# Antibody Fv designs against an ArnR1-like winged helix-turn-helix protein

A proline marks this site. It sits in a surface loop of the target, with two aspartates just before it and a serine and a glutamate just after, so a small nonpolar patch is set in acidic surroundings. The target is the ArnR1-like winged helix-turn-helix domain-containing protein from Methanomicrobia; folds of this family commonly bind DNA. The binder is an antibody Fv, with one heavy and one light variable domain.

Every structure and every outcome below was computed, and no experiment has yet checked any of them.

Target sequence: MNTEGMPLWKGTLDIPPKIGDDTKKMKRGVSTRSRWEIIQDILDVIVTTENRAKKTRIMKMAYLDWKNFQRHFGFLIDSGFIVEIDDPSEGTVYGLTRRGKELRSKLKDLELVVSV

Starting Fv, heavy then light: VH: EVKLEESGAELVRPGASVTLSCAASGYTFTDHLMHWVKQPPVGGLEWIGTLHPEKGATAYNQNFKGRATLTADKSSSTAYMELRSLTSEDSAVYYCTRGSPLPSPDGVYTALEYWGQGTSVTVSS VL: DIQMTQSPSSLSASLGGKVTITCQSSQDIRFVVGWYQHKPGKGPRLLIHYADELGPDIPSRFSGSGSGRDYSFSISNLEPEDTATYYCLQLRKFPYTFGAGTKLELK

Computed backbone of the complex, before any changes:
Amino acid sequence: MNTEGMPLWKGTLDIPPKIGDDTKKMKRGVSTRSRWEIIQDILDVIVTTENRAKKTRIMKMAYLDWKNFQRHFGFLIDSGFIVEIDDPSEGTVYGLTRRGKELRSKLKDLELVVSV
Amino acid sequence: EVKLEESGAELVRPGASVTLSCAASGYTFTDHLMHWVKQPPVGGLEWIGTLHPEKGATAYNQNFKGRATLTADKSSSTAYMELRSLTSEDSAVYYCTRGSPLPSPDGVYTALEYWGQGTSVTVSS
Amino acid sequence: DIQMTQSPSSLSASLGGKVTITCQSSQDIRFVVGWYQHKPGKGPRLLIHYADELGPDIPSRFSGSGSGRDYSFSISNLEPEDTATYYCLQLRKFPYTFGAGTKLELK
Repeated sequence: MNTEGMPLWKGTLDIPPKIGDDTKKMKRGVSTRSRWEIIQDILDVIVTTENRAKKTRIMKMAYLDWKNFQRHFGFLIDSGFIVEIDDPSEGTVYGLTRRGKELRSKLKDLELVVSV
Repeated sequence: EVKLEESGAELVRPGASVTLSCAASGYTFTDHLMHWVKQPPVGGLEWIGTLHPEKGATAYNQNFKGRATLTADKSSSTAYMELRSLTSEDSAVYYCTRGSPLPSPDGVYTALEYWGQGTSVTVSS
Repeated sequence: DIQMTQSPSSLSASLGGKVTITCQSSQDIRFVVGWYQHKPGKGPRLLIHYADELGPDIPSRFSGSGSGRDYSFSISNLEPEDTATYYCLQLRKFPYTFGAGTKLELK
């Protein structure tokens, strides 16, 4: 089932942290993820942290450096997939909107289709 | 059938304190933030503060800092607001309102979705 | 603090018509705005949240739009029950702040 037969790095490759695109590092998809894999990982972290993770925790659990994180996270907020929530005990935390949950679901469906 | 039932009208003298209550039912009390909002007789609505009913954490509007205290009793599913050092400017209707859900796998909701009926406070000499 | 500038302050409109109310925030609020209906003697009622999403059991003749600092709220097919005061509210950051309100009267 979960094989990596799909060449996910080509055409959709986003910048891995501090490493050039043609580097031969054989990280299992963490440092050479496509833009959509990175987005999926961010959305999954938010769900795993029950819609209340702080920004830095999301970045760390999604294995992103600051610049990649800001680009993708900023897109998700600006597009209405992620919302900022004030919490009196935790400060600013982040959760998925209805559109964010739909995006995550569609990315999961796409992953299943292309991994068969 | 979410309900927020607020305590009855209050008539108080300047300088006194008042404690208002908001009894919640129809949902898990500790799963949602609770907010308090002021409606003066003239003018619009003003947010007073927010209470995390499980942790007891609070955030206050600076206009009420030091005069307002938000608390909750989890066993009775009731939120309280104490307002101290009352002046005639505190004469208003005060609402409790249930806000954004606390963390859950079902996501978040950025709204003040359910409101109490309001408690009238009159401060008169 | 984020200031919400709501206009107009009052409106008079005909049954079956349409009205539009606006709010401008002093900072980008990233869609985190709601619209509330308030009638005397009752608590406010949520109509729209997150700029354009209907509240529960709210008819689609209520609508919202906007982004950044500029947000709009509309009521179409006006009914007598729509006589009320309407408020925008930002929940982007503490302190939460309301617009000054718009009084709507139907003829």

Residues are numbered sequentially along each chain shown, not by an antibody numbering scheme. In the starting model, the heavy chain covered target Pro88 and the loop around Asn51, while the light chain reached Asp78, Glu84 and Asp86. Each design carried one mutation and was compared with the template, meaning the best design so far.

## 1. Light Phe94Val

The mutation Phe94Val, in CDR-L3, was strongly disfavored by the calculation. In the template, Phe94 lay against target Asp86, and its backbone hydrogen-bonded to the same residue. With valine, the model gave no reliable placement, so the new contacts could not be read. Valine is smaller and has no aromatic ring, which probably left this spot underfilled. The template stayed as it was.

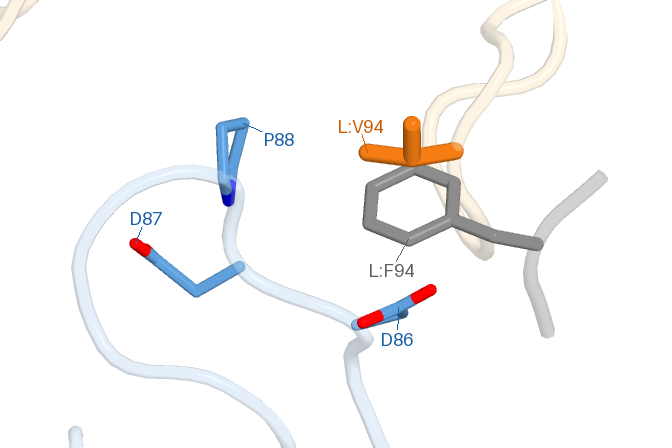
Light Phe94Val, with the old side chain in gray, the new one in orange and target Asp86, Asp87 and Pro88 in blue. Each close-up shows one of several predicted models, with close polar atoms joined by dashes; the description keeps to bonds found in a majority of the models.

## 2. Heavy Thr58Arg

Thr58Arg, in CDR-H2, was neutral in the calculation. Thr58 had only grazed target Pro88, and the much longer, charged Arg58 did no more. Small shifts appeared elsewhere: heavy Val108 took over from heavy Thr110 beside target Val83. An arginine with no acidic partner in reach would be expected to add little. The template was kept.

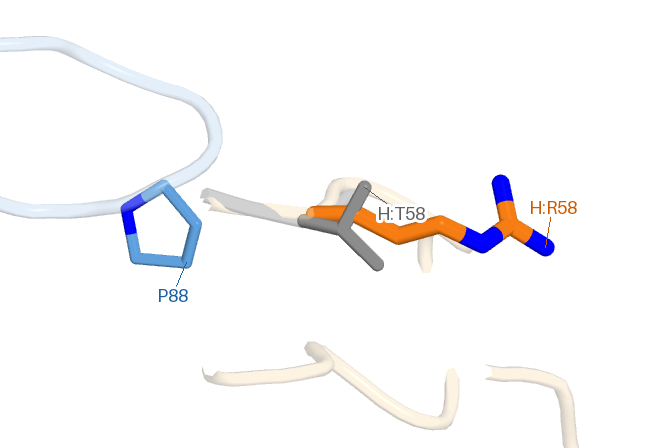
Heavy Thr58Arg, shown with target Pro88.

## 3. Light Arg92Phe

The calculation strongly disfavored Arg92Phe, a mutation in CDR-L3. Arg92 had formed a salt bridge with target Glu84. Phe92 came without a trustworthy pose, so what replaced that contact is unknown. A plausible reason is that a bulky, nonpolar ring suits the surroundings of a charged glutamate poorly. The template did not change.

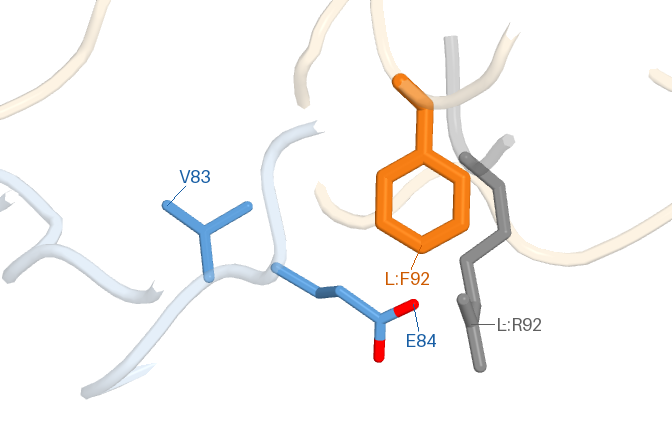
Light Arg92Phe, shown with target Val83 and Glu84.

## 4. Heavy Pro103Arg

Pro103Arg, in CDR-H3, was favored by the calculation and became part of the template. Pro103 had rested against target Arg52. Arg103 instead sat beside target Glu50 and formed a salt bridge with it. Nearby, heavy Leu102 gained contact with Arg52 and a backbone hydrogen bond to it, and heavy Asp106 exchanged a backbone hydrogen bond to target Lys101 for a salt bridge. The likeliest reason is charge: a positive side chain found an acidic partner where proline could offer none.

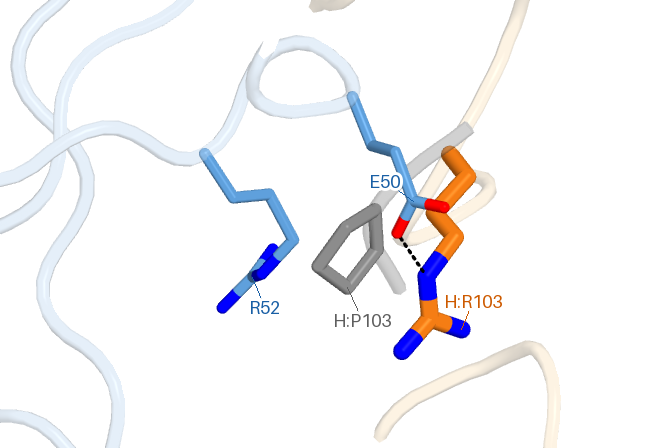
Heavy Pro103Arg, shown with target Glu50 and Arg52.

## 5. Heavy Ala57Gly

Also favored was Ala57Gly, in CDR-H2, and it too was carried forward. Ala57 had touched target Pro88 and Ser89 through its small side chain. Gly57 gave up that contact, but its backbone hydrogen-bonded to Ser89. Heavy His52 now reached Ser89 as well, and heavy Lys55 made closer contact with target Glu90. One cost was that heavy Arg103 came near target Arg52, which has the same charge. Removing even a methyl group may have made room for the backbone to engage the serine.

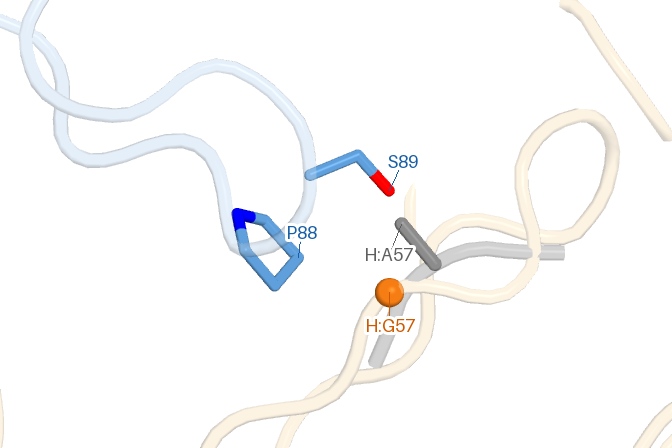
Heavy Ala57Gly, shown with target Pro88 and Ser89.

## 6. Heavy Ala59Tyr

For Ala59Tyr, in CDR-H2, the calculation showed no meaningful change. Ala59 had made only marginal contact with target Pro88, and Tyr59 did the same despite its large aromatic ring. Added size seems to count for little when it does not reach the target's surface. The template kept Ala59.

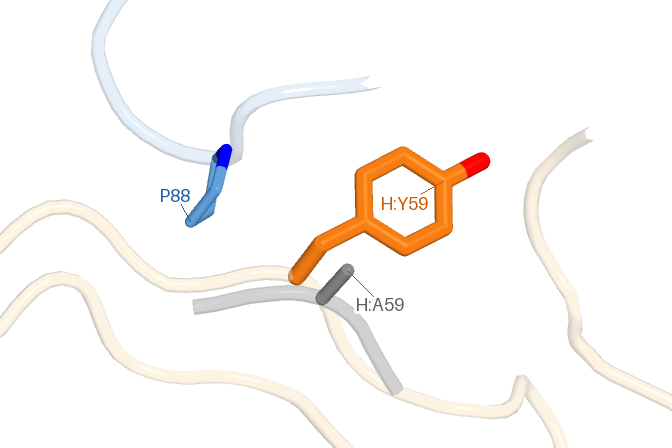
Heavy Ala59Tyr, shown with target Pro88.

## 7. Heavy Lys55Gln

Lys55Gln, in CDR-H2, was disfavored. In the template, Lys55 touched target Ser89 and Glu90 and formed a salt bridge with Glu90. Gln55 kept the contact with Ser89 but had only a hydrogen bond to Glu90. Glutamine is polar yet uncharged, so the loss of a positive charge opposite an acidic residue probably explains the result. Lys55 remained in the template.

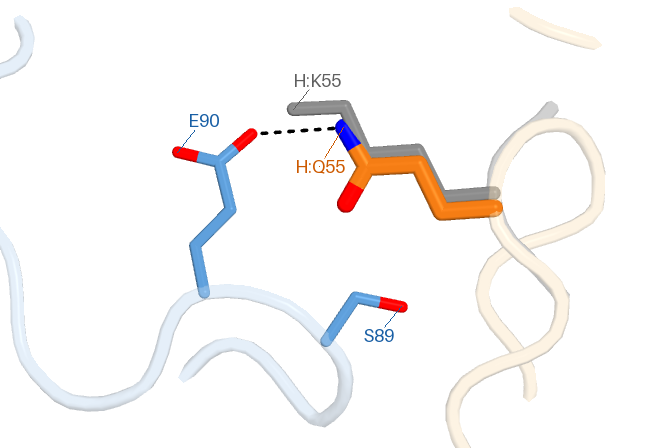
Heavy Lys55Gln, shown with target Ser89 and Glu90.

## 8. Light Tyr50Lys

By the calculation, Tyr50Lys, in CDR-L2, was about level with the template, which therefore stayed the same. The side chain of Tyr50 had hydrogen-bonded to the backbone of target Gly80 and lain against target Val83 and Thr97. Lys50 kept the hydrogen bond and the contact with Thr97, but lost Val83. Lysine is long and polar enough to do part of tyrosine's work, which may be why the exchange cost so little.

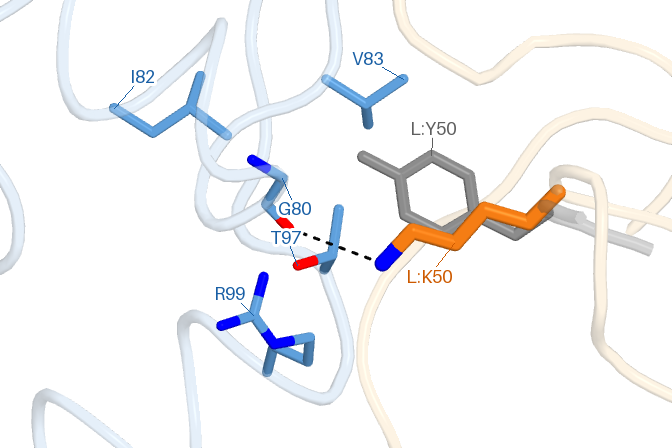
Light Tyr50Lys, shown with target Gly80, Ile82, Val83, Thr97 and Arg99.

## 9. Heavy Thr110Val

Thr110Val, in CDR-H3, was favored by the calculation and joined the template. Thr110 had scarcely met target Ile85, whereas Val110 sat firmly against it. Heavy Val108 gave up its own contact with Ile85, while light Phe94 gained one with target Pro88. Valine is close to threonine in size but wholly nonpolar, so a better match to the nonpolar isoleucine is the likely reason.

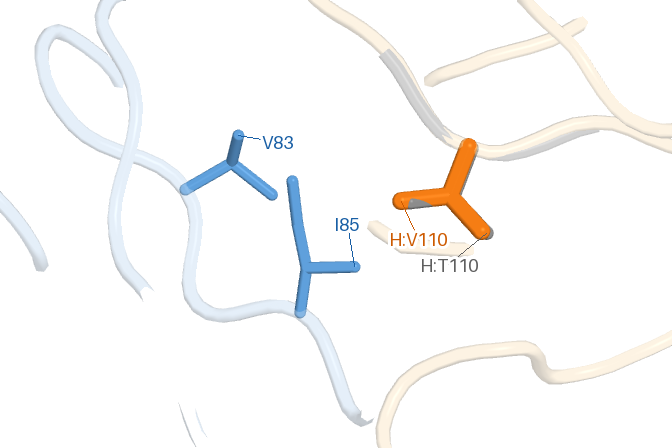
Heavy Thr110Val, shown with target Val83 and Ile85.

## 10. Heavy Gly107Thr

Neither favored nor disfavored, Gly107Thr in CDR-H3 left the template unchanged. Gly107 had lightly brushed several target residues, among them Leu96, Thr97 and Lys101. Thr107 pressed more fully against those three, and heavy Asp106 gained a backbone hydrogen bond to target Asn51. On contacts alone a gain might have been expected, and they do not explain why none appeared.

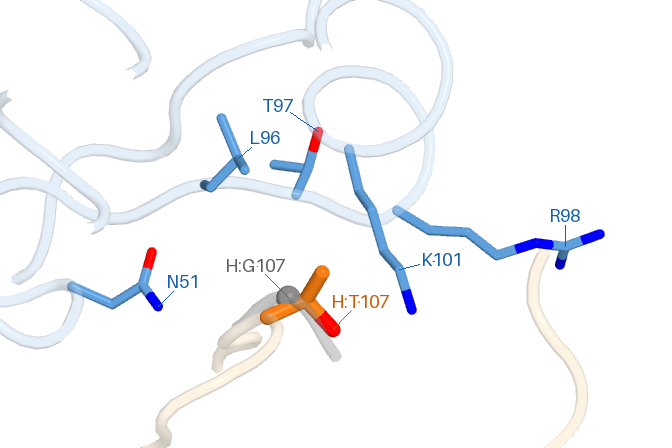
Heavy Gly107Thr, shown with target Asn51, Leu96, Thr97, Arg98 and Lys101.

## 11. Light Arg92Thr

Arg92Thr, in CDR-L3, came out neutral. The salt bridge from Arg92 to target Glu84 disappeared, and Thr92 made only slight contact with that glutamate. Losing the charge was therefore not costly in itself. Beside the strongly disfavored Arg92Phe, this suggests that phenylalanine's bulky nonpolar ring was the larger problem, since threonine is small and polar. Arg92 stayed in the template.

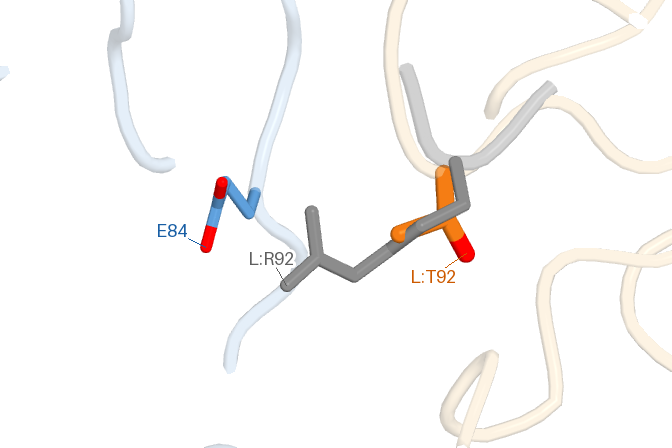
Light Arg92Thr, shown with target Glu84.

## 12. Light Phe94Arg

The calculation disfavored Phe94Arg, in CDR-L3. Phe94 now touched both target Asp86 and Pro88, with its backbone hydrogen-bonded to Asp86. Arg94 formed a salt bridge with Asp86, yet the backbone hydrogen bond and the contact with Pro88 were gone. Heavy Val110 also lost its place against target Ile85, although heavy Val108 gained one there. A favorable charge pair apparently did not make up for the missing aromatic ring. The template kept Phe94.

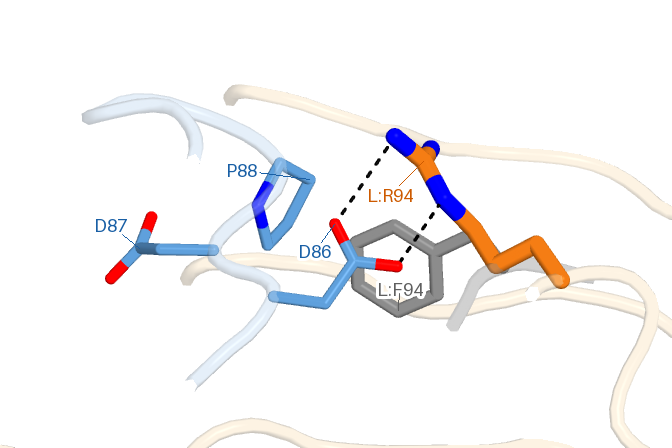
Light Phe94Arg, shown with target Asp86, Asp87 and Pro88.

## 13. Heavy Leu33Ala

Leu33Ala, in CDR-H1, was strongly disfavored. Leu33 had covered target Pro88; Ala33 held no lasting contact with the target at all. The change was felt further away too, as heavy His52 lost target Ser89 and heavy Val110 lost target Ile85. Alanine is nonpolar but probably too short to fill leucine's place beside the proline. Leu33 was retained.

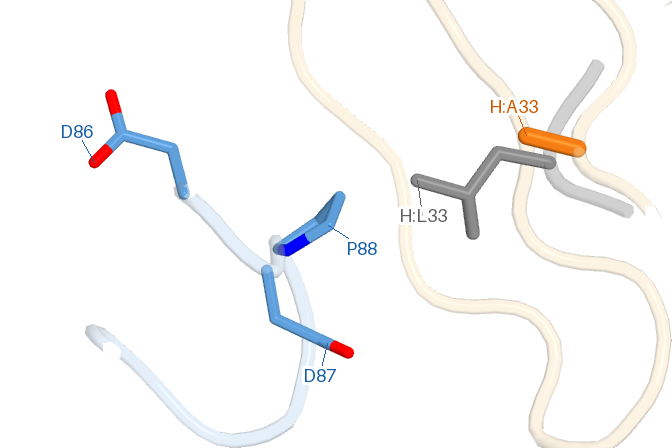
Heavy Leu33Ala, shown with target Asp86, Asp87 and Pro88.

## 14. Light Phe94Ile

A strongly disfavored result also followed Phe94Ile, in CDR-L3. Ile94 lost the backbone hydrogen bond to target Asp86 and the contact with target Pro88, and was left just grazing Asp86. Light Phe31 gained contact with target Ser79, without rescuing the design. Isoleucine is nonpolar and fairly large, so the position seems to need an aromatic ring rather than nonpolar character alone. The template was unchanged.

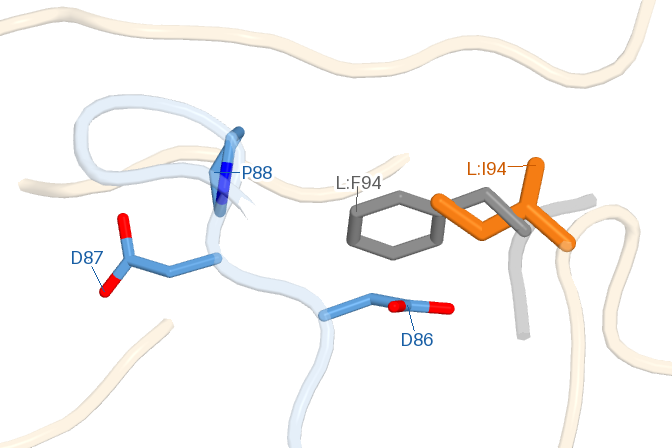
Light Phe94Ile, shown with target Asp86, Asp87 and Pro88.

## 15. Light Arg30Lys

Arg30Lys, in CDR-L1, was favored by the calculation and entered the template. Arg30 had touched target Ile77 and formed salt bridges with both Asp78 and Glu84. Lys30 kept Ile77 and Asp78 but let Glu84 go, and light Arg92 then made closer contact with that glutamate. Lysine preserves the positive charge, and the two basic residues may simply have divided the acidic ones more cleanly between them.

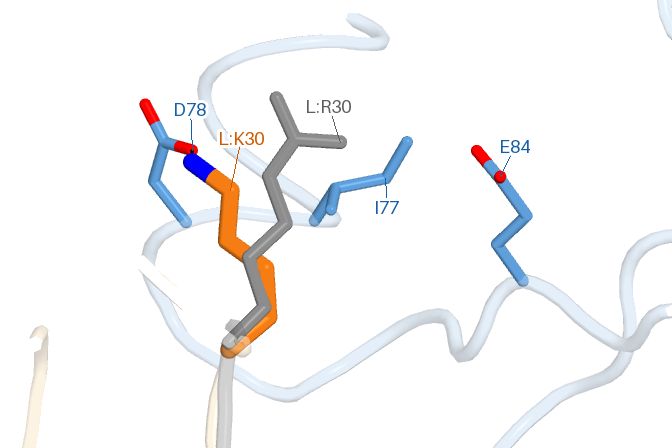
Light Arg30Lys, shown with target Ile77, Asp78 and Glu84.

## 16. Heavy Gly56Ala

Gly56Ala, in CDR-H2, made no real difference to the calculation. Gly56 had been at the edge of contact with target Ser89, and Ala56 was no closer. One added methyl group that meets nothing would be expected to matter little. The template kept Gly56.

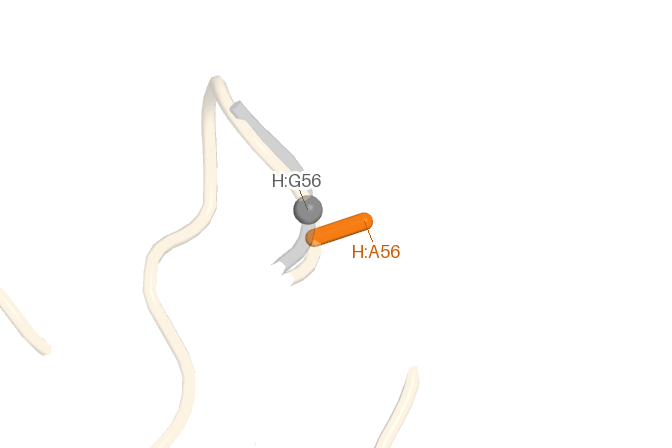
Heavy Gly56Ala, with no target residue close enough to be drawn.

## The best design

The best design overall was the template set by light Arg30Lys. It carried that mutation together with heavy Pro103Arg, Ala57Gly and Thr110Val, and the calculation strongly favored it over the starting Fv.

Best design, heavy then light: VH: EVKLEESGAELVRPGASVTLSCAASGYTFTDHLMHWVKQPPVGGLEWIGTLHPEKGGTAYNQNFKGRATLTADKSSSTAYMELRSLTSEDSAVYYCTRGSPLRSPDGVYVALEYWGQGTSVTVSS VL: DIQMTQSPSSLSASLGGKVTITCQSSQDIKFVVGWYQHKPGKGPRLLIHYADELGPDIPSRFSGSGSGRDYSFSISNLEPEDTATYYCLQLRKFPYTFGAGTKLELK

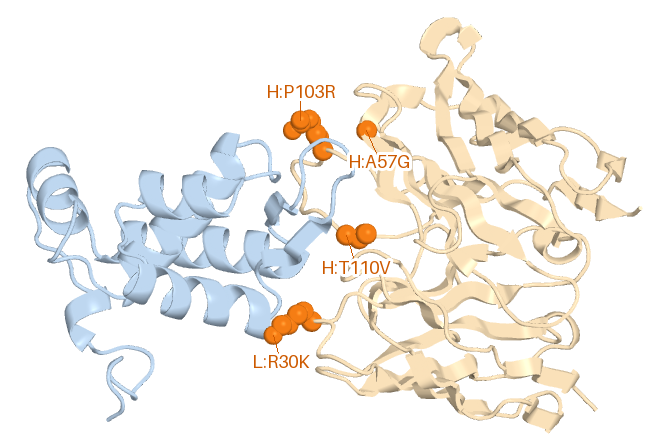
The whole complex, with the target in pale blue, the binder in pale orange and the side chains that differ from the start as orange spheres.

## What this target wants from a binder

The predictions favor a nonpolar grip on the Pro88 loop, surrounded by positive charge. Heavy position 33 needs a side chain with leucine's reach, as alanine was too small. Light position 94 needs phenylalanine: valine, isoleucine and arginine were all disfavored, so neither nonpolar character nor charge replaced the ring.

Basic residues suit the acidic neighbors. Lysine at heavy 55 served Glu90 better than glutamine, arginine at heavy 103 paired with Glu50, and lysine at light 30 was preferred to arginine near Asp78. Charge is not essential everywhere, because light 92 accepted threonine opposite Glu84; what to avoid there is a large aromatic ring.

Heavy 57 is best kept as small as glycine, and heavy 110 nonpolar against Ile85. Heavy 56, 58, 59 and 107 and light 50 tolerated the single change tried at each, so they offer freedom but no predicted gain so far. Other modelled contacts, such as light Glu53 with target Arg98 and heavy Asp106 with target Lys101, were never varied, and their importance remains open.